Designing a minibinder against a Nocardia polyketide cyclase

The target is a polyketide cyclase from Nocardia, or possibly one domain of it. The site is a largely hydrophobic surface of helices, loops and strands, bordered by lysines.

Target sequence: MASDMFYSGPDLATLHREYAAEGRIDDAAPIRSSHEIVIEAPAARVWAVVSDVRNWPSWYPGFELKSLSEVSPGGTFQWKLGSGAVSSTFAVVAADRELTWSGKSLWIKAIDRHVLEPLDDTRTKVTVSESMGGLLLPLFYSNDKVRKVQEVRLSALKAAAEKA

Starting binder, a helical protein of 82 residues: GLSLADMLLLVLVSAFNGDPDAEEYFEAFFEVAEDNLEELKEVLDDLIKQAEKSGSPKAKFIIKILKALKKEVIKEIEEEEQ

The two are predicted to dock like this:
Amino acid sequence: MASDMFYSGPDLATLHREYAAEGRIDDAAPIRSSHEIVIEAPAARVWAVVSDVRNWPSWYPGFELKSLSEVSPGGTFQWKLGSGAVSSTFAVVAADRELTWSGKSLWIKAIDRHVLEPLDDTRTKVTVSESMGGLLLPLFYSNDKVRKVQEVRLSALKAAAEKA
Amino acid sequence: GLSLADMLLLVLVSAFNGDPDAEEYFEAFFEVAEDNLEELKEVLDDLIKQAEKSGSPKAKFIIKILKALKKEVIKEIEEEEQ
């Protein structure tokens, strides 16, 4: 829709503090997707893999890490997933429970939220949710494209966590 | 290589024509644009001026897009000056 093409959303600071840090994505954004998977590993093991962002290039196809300060609220990382660089800031780093960040590439802003739910001592449900907003974004991206990226990430995380 | 103006035009034309390669053109443009925001602003100013002179019925929609993009670029420049 034409209105979706012109959606800019809240500024990055607002997205970070009022959405990402508060367990929310931007529900008004035209690009949104959520996907979940069951990983046959305890939550602590899944957490050890997903929170070790420095090691993501070893298991996550196409992920490139340019820099990382620390994996804690306010920590930053610069990265790529096949395309232009993204600058991200961690909003929630809750051991065994949640890894969430806000990110930006030029005027495109996103929230990427990963929630871990132990199903029992040997299985964890991981849900990834993302919102993306910015001028012209729907011309080049779609909910289906985000979902496919989420599917690849969660499948790779599953393989890595179950192998550990 | 392509100028920044050529890259922007390729992105817009390809997107509106449904070119399956539009995303790749967008990504290439973004990589160059992020380090060249002042040049991008000048490119947008020139394209808006050209579109305003054209008289084409479709120029109104393109001008709206270019002006919106210029506003975003100005915001980005101002944020970097902090």

All structures and binding effects here are computed, and none has been measured. Each mutant is built on the running best, initially the starting binder, and compared with it.

1. Binder Phe61, in helix 4, rests against target Met5. Does the F61L mutant retain, exceed or fall short of the binding of the running best? Prediction: It retains it, and the running best stands. Leucine only grazes Met5, and binder Phe16 and Glu27 lose some contact elsewhere. Close packing against Met5 seems dispensable.

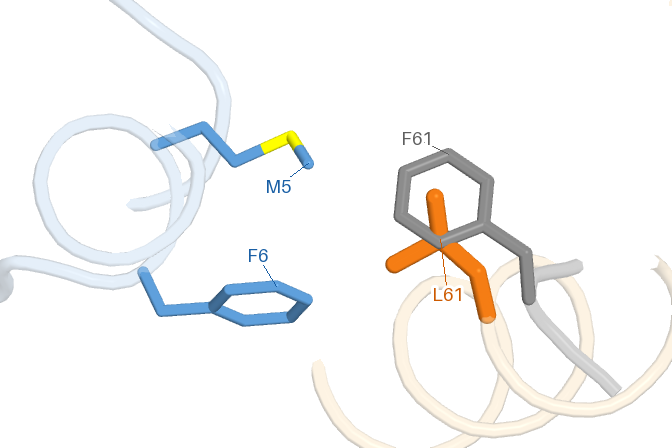
F61L beside target Met5 and Phe6, with the old side chain gray, the new one orange and target residues blue. Each close-up shows one of several predicted models, with close polar atoms joined by dashes; only those that persist from model to model count as bonds in the text.

2. Binder Ala15, in helix 1, meets target Leu139 and Phe140. In helix 2, Glu23 and Glu31 form salt bridges with target Lys145 and Lys80, and Glu27 hydrogen-bonds to target Ser83. What do A15Q, E23R, E27F and E31R together do to binding? Prediction: They impair it greatly and are discarded. No reliable bound structure emerges. Arginines facing lysines plausibly turn attraction into repulsion, though any of the mutations could contribute.

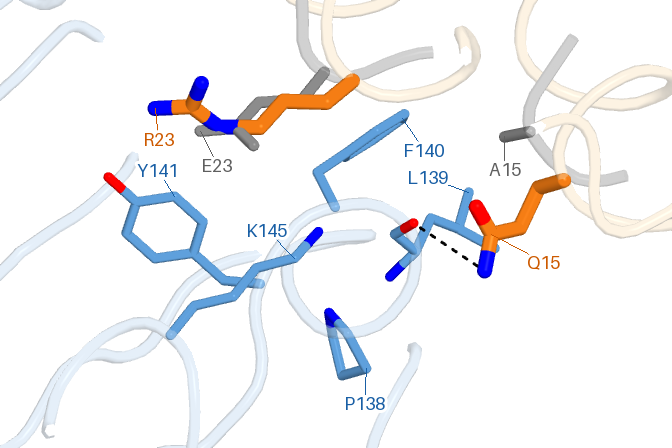
E23R and A15Q with target Pro138, Leu139, Phe140, Tyr141 and Lys145.

3. Binder Phe26, in helix 2, lies against target Phe140. Is the F26H mutant the better binder? Prediction: No, it is worse and is dropped. Its placement on the target is uncertain. Histidine keeps a ring but is smaller and more polar, which probably suits this hydrophobic neighbor poorly.

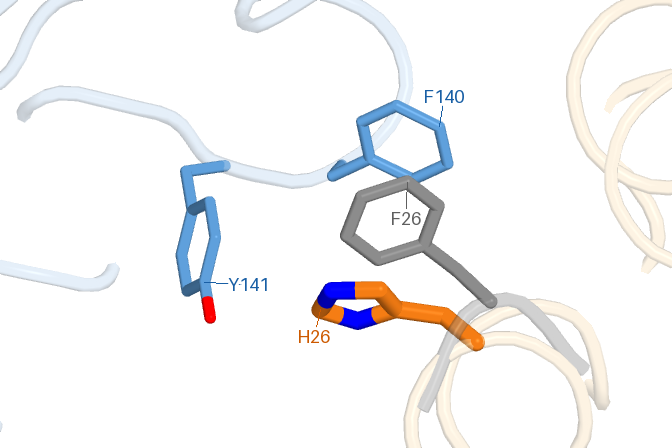
F26H with target Phe140 and Tyr141.

4. Binder Glu76, in helix 4, forms a salt bridge with target Lys104 and touches Leu106. Does E76D keep, raise or lower binding? Prediction: It lowers it, so Glu76 stays. Aspartate preserves both interactions, and binder Glu34 gains a hydrogen bond to the target's Ala85 backbone. However, binder Glu34, Ala68 and Glu72 lose their respective contacts with target Leu106, Phe6 and Ser8. The shorter acid may shift the binder as it reaches for the lysine.

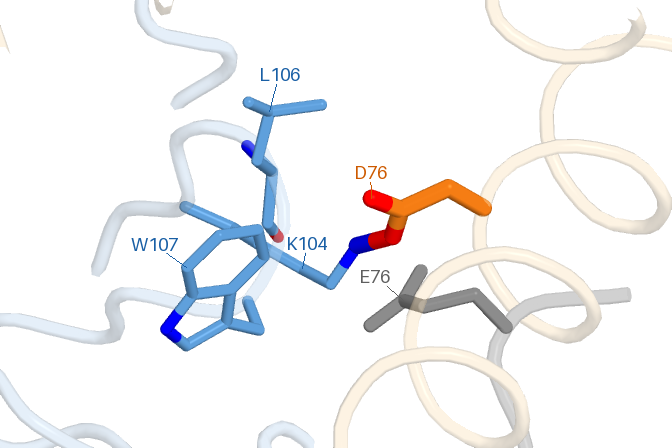
E76D with target Lys104, Leu106 and Trp107.

5. Binder Glu23 lies along target Lys145 and pairs with its charge. How does E23T affect binding? Prediction: It improves it greatly, and this mutant becomes the running best. Threonine hydrogen-bonds to Lys145 and the backbone of target Phe140, and sits against Tyr141. Binder Phe26 and Glu27 now reach Tyr141 too, and Leu69 meets target Leu136. A short side chain with both a hydroxyl and a methyl group apparently lets helix 2 settle closer, outweighing the lost salt bridge.

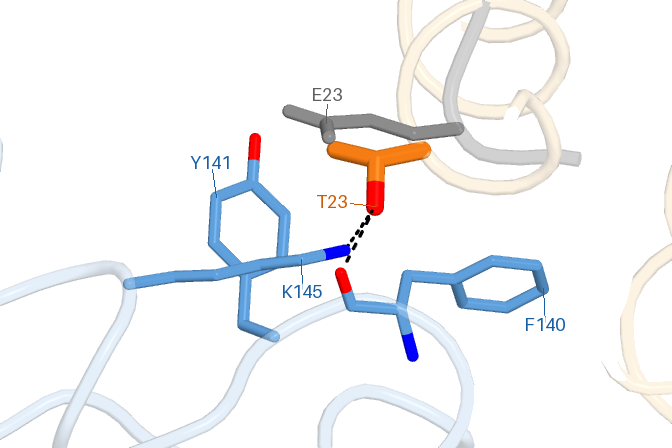
E23T with target Phe140, Tyr141 and Lys145.

6. Binder Phe30, in helix 2, covers target Ser105, Leu106, Trp107 and Ile108, while Lys64, in helix 4, touches target Phe6. Does the mutant with F30M and K64R bind better? Prediction: Yes, and both mutations are carried forward. Methionine contacts only Leu106 and Trp107, arginine still meets Phe6, and binder Thr23 adds packing with target Phe140. Flexible methionine may fit more comfortably than a rigid ring, but the credit cannot be divided between the mutations.

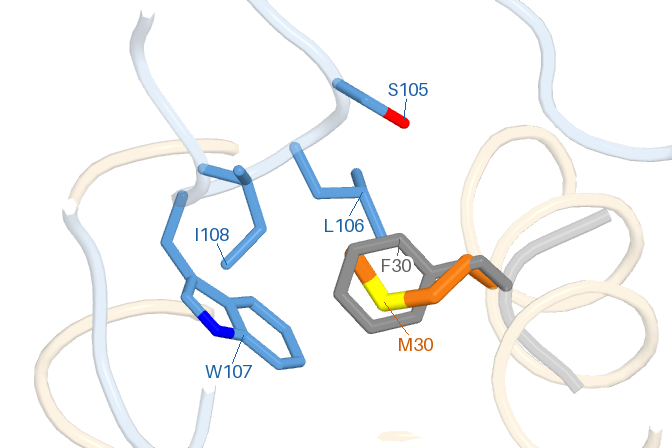
F30M with target Ser105, Leu106, Trp107 and Ile108.

7. Binder Glu31 pairs with target Lys80, and Ala68 meets target Phe6 and Leu135. Glu76 pairs with target Lys104 and touches Leu106, while Glu79 just reaches Lys104. Does combining E31D, A68E, E76M and E79K match, exceed or fall short of the running best? Prediction: It falls far short and is discarded. Both salt bridges vanish. Asp31 instead hydrogen-bonds to the target's Ala85 backbone, Met76 lies on Leu106 and Trp107, and Lys79 finds no lasting partner. Glu68 brings charge against hydrophobic neighbors. The new packing apparently cannot repay these combined electrostatic costs.

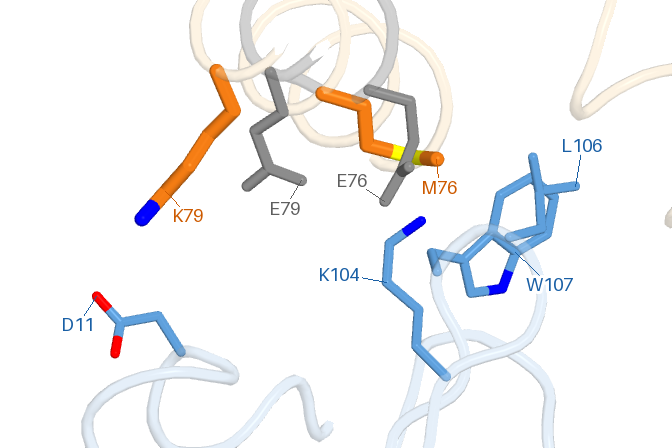
E76M and E79K with target Asp11, Lys104, Leu106 and Trp107.

8. Binder Thr23 engages target Phe140, Tyr141 and Lys145, Glu27 hydrogen-bonds to target Ser83 and Tyr141, Glu34 touches target Leu106, and Glu78 has no stable partner. What do T23E, E27D, E34Q and E78A do to binding? Prediction: They impair it and are not kept. Glu23 regains the Lys145 salt bridge but loses the Phe140 backbone bond. Asp27 bonds only to Tyr141, Gln34 stays on Leu106, and Ala78 remains unengaged. Given mutant 5, losing the threonine is the likeliest cause.

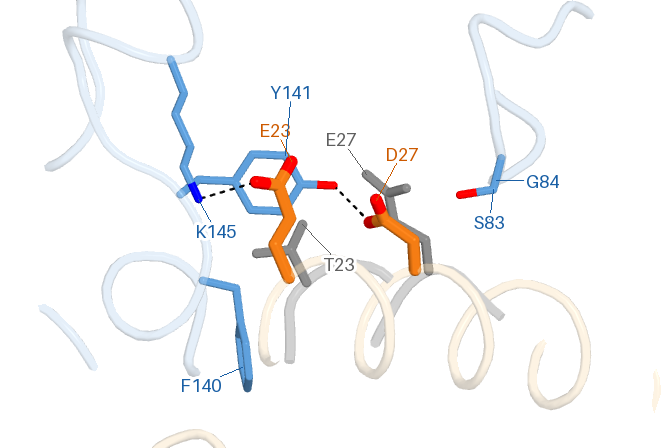
T23E and E27D with target Ser83, Gly84, Phe140, Tyr141 and Lys145.

9. Binder Phe16 touches target Leu139, and Met30 touches target Leu106 and Trp107. In helix 4, Ile65 meets target Met5, Phe6 and Leu136, while Glu72 hydrogen-bonds to target Ser8 and lies against Trp107 and Leu135. Is the mutant with F16N, M30Q, I65L and E72D the better binder? Prediction: No, it is far worse and is dropped. The complex cannot be modelled with confidence. Polar amides at 16 and 30 probably weaken hydrophobic packing, although no mutation is isolated.

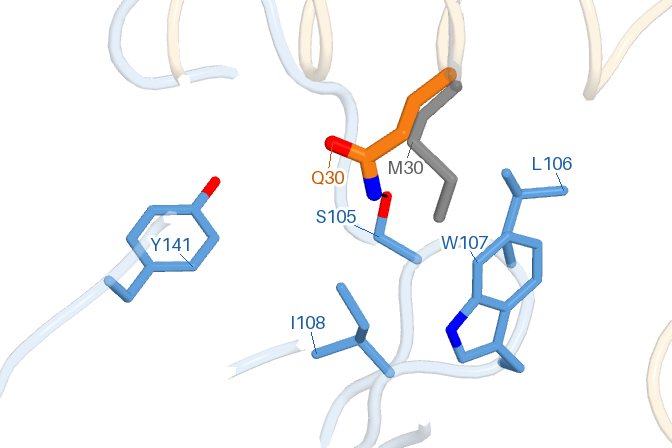
M30Q with target Ser105, Leu106, Trp107, Ile108 and Tyr141.

10. Binder Glu27 bonds to target Ser83 and Tyr141, Ala28 skims Ser83, Glu34 touches target Leu106, and Ala51, in helix 3, is off the interface. With E27D, A28R, E34A and A51Y, does binding hold, rise or fall? Prediction: It rises, and this mutant becomes the running best. Asp27 keeps the Tyr141 bond, Ala34 still meets Leu106, and neither Arg28 nor Tyr51 holds a target contact. Binder Thr23 loses its packing with target Phe140 but keeps the backbone bond. These contacts do not explain the gain.

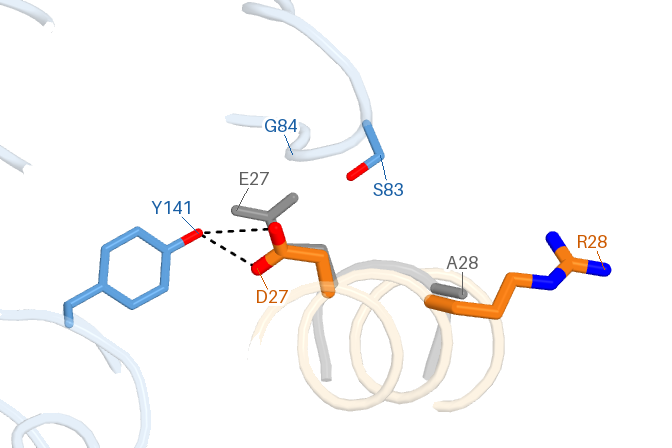
E27D and A28R with target Ser83, Gly84 and Tyr141.

11. Binder Phe16 rests on target Leu139, and Ile65 on target Met5, Phe6 and Leu136. What is the effect of F16I with I65L on binding? Prediction: They impair it, so neither is kept. Ile16 no longer holds Leu139, and Leu65 loses Met5. Both replacements are hydrophobic, which suggests that reach and shape also matter at one or both positions.

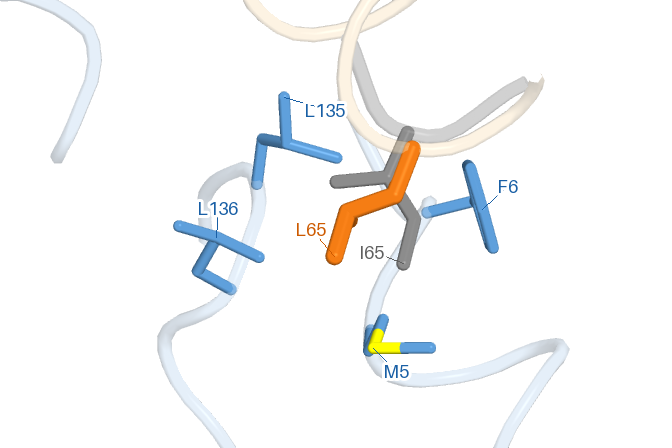
I65L with target Met5, Phe6, Leu135 and Leu136.

12. Binder Ala22 touches target Phe140, Phe26 touches target Phe140 and Tyr141, Glu31 pairs with target Lys80, and Ile65 meets target Met5, Phe6 and Leu136. Do A22E, F26L, E31Q and I65F make a better binder? Prediction: No, a far worse one, which is discarded. Glu22 puts charge beside Phe140, Leu26 and binder Asp27 both lose Tyr141, and Gln31 cannot form the salt bridge. Phe65 keeps only Leu136. The damage is probably shared across the interface.

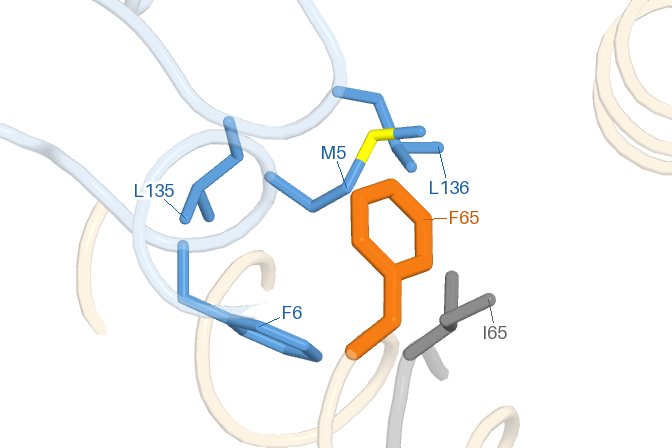
I65F with target Met5, Phe6, Leu135 and Leu136.

13. Binder Val11, in helix 1, touches target Phe140, Ala34 touches target Leu106, and Ala5 and Lys71 have no stable partners. Does the mutant with A5K, V11A, A34E and K71V retain, exceed or fall short of the binding of the running best? Prediction: It retains it, and the running best stands. Ala11 and Glu34 keep the same neighbors, Lys5 and Val71 stay unengaged, and binder Leu37 reaches Leu106. Since glutamate returns to 34 without evident cost, E34A alone may not account for the gain in mutant 10.

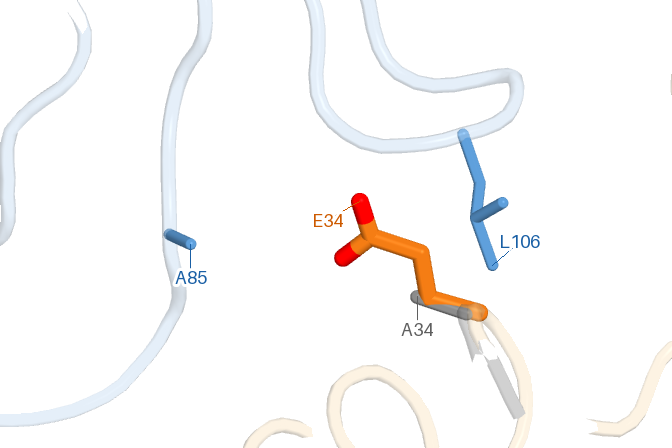
A34E with target Ala85 and Leu106.

14. Binder Val11 lies against target Phe140. What does V11A alone do to binding? Prediction: It has no clear effect and is not adopted. Alanine still touches Phe140, binder Thr23 regains packing there, and binder Leu69 loses target Leu136. Valine's extra bulk seems to add little.

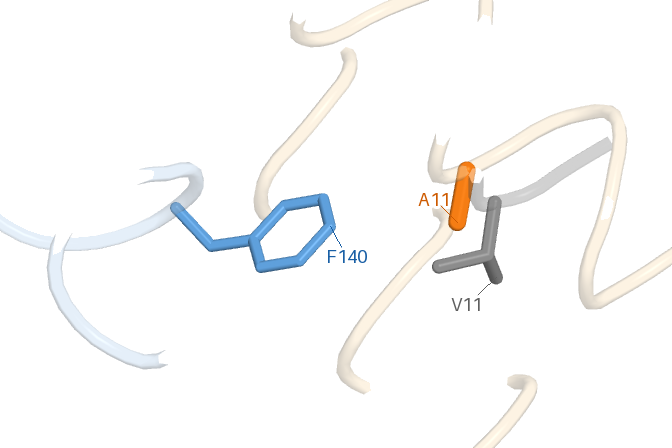
V11A with target Phe140.

15. Binder Thr23 hydrogen-bonds to target Lys145 and the Phe140 backbone and touches Tyr141, while Glu72 lies against target Trp107 and Leu135. Is the mutant with T23W and E72I the better binder? Prediction: No, it is far worse and is dropped. Tryptophan touches the same target residues but makes neither hydrogen bond, and binder Phe26 loses Tyr141. Ile72 keeps its predecessor's neighbors. The bulky ring probably disrupts the close fit of helix 2, though E72I may contribute.

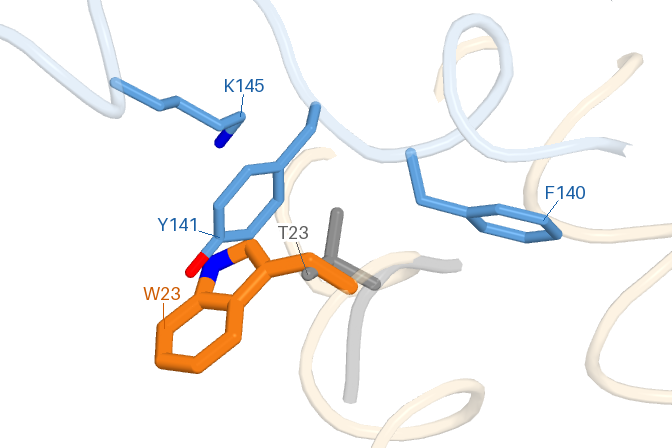
T23W with target Phe140, Tyr141 and Lys145.

16. Binder Glu81, at the end of helix 4, has no lasting target contact. Does E81N keep, raise or lower binding? Prediction: It keeps it about level, and the running best is unchanged. Asparagine is equally unengaged, so this charge probably lies too far from the target to matter.

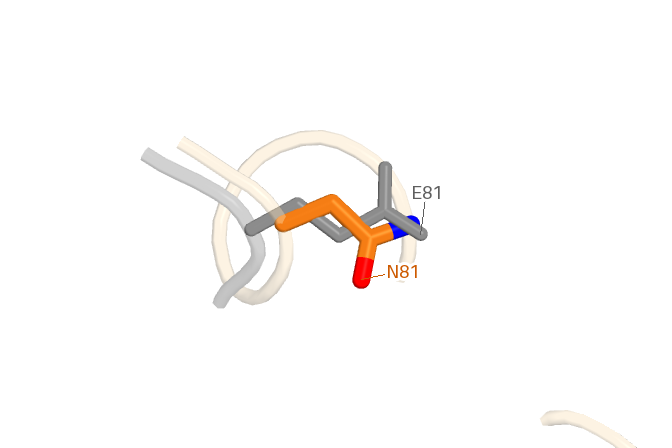
E81N, with no target residue near enough to be drawn.

17. Binder Val11 sits beside target Phe140. How does V11L affect binding? Prediction: It makes no clear difference, so valine stays. Leucine also rests on Phe140. With alanine, valine and leucine all comparable, this position appears to accept aliphatic side chains of varied size.

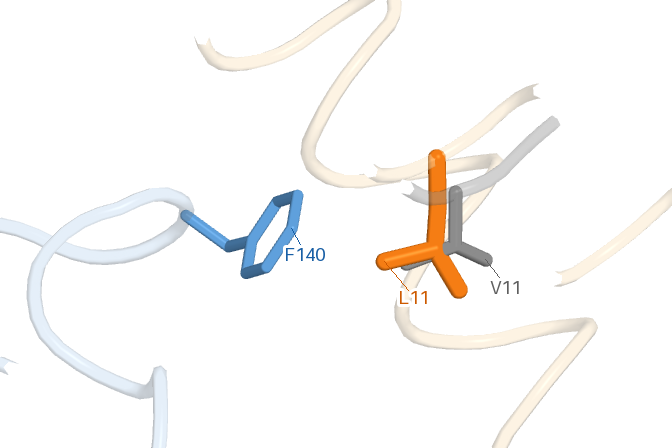
V11L with target Phe140.

18. Binder Leu12, in helix 1, only brushes target Leu136. Is the L12I mutant the better binder? Prediction: No, it is comparable and is not adopted. Isoleucine makes no lasting target contact, suggesting that the original light touch contributes little.

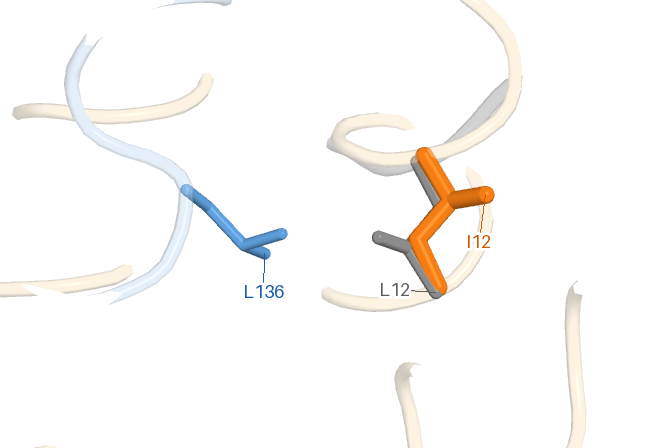
L12I with target Leu136.

The best design overall is mutant 10, which carries E23T, E27D, A28R, F30M, E34A, A51Y and K64R. It is predicted to bind far better than the starting binder, with a confidently modelled interface.

Final sequence: GLSLADMLLLVLVSAFNGDPDATEYFDRFMEVAADNLEELKEVLDDLIKQYEKSGSPKAKFIIRILKALKKEVIKEIEEEEQ

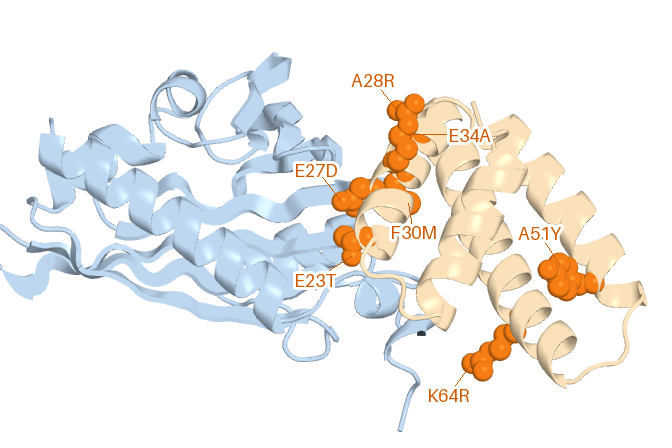
The whole final complex, with the target pale blue, the binder pale orange and side chains that differ from the start as orange spheres.

The predictions favor a binder that fits closely around target Phe140 and Tyr141. The clearest preference is threonine at binder position 23, hydrogen-bonding to the target's Phe140 backbone and Lys145. Beside it, the best design has Phe26 against both rings, Asp27 bonded to Tyr141, and small alanines at 15 and 22.

Across the remaining hydrophobic surface, the predictions favor binder Phe16 on target Leu139, Met30 on Leu106 and Trp107, and Ile65 on Met5, Phe6 and Leu136, with Ala68 and Leu69 against Leu135. At the rim, they favor binder Glu31 facing target Lys80, and Glu76 and Glu79 facing Lys104. Much of this rests on combined mutations, so it is less certain than the preferences at 23, 26 and 76. Binder positions 11, 12, 61 and 81 tolerate the replacements tried.

The predictions disfavor long or bulky residues at 23, histidine at 26 and a shorter acid at 76. More tentatively, they advise against polar or charged side chains on the hydrophobic patches and positive charges opposite the target's lysines.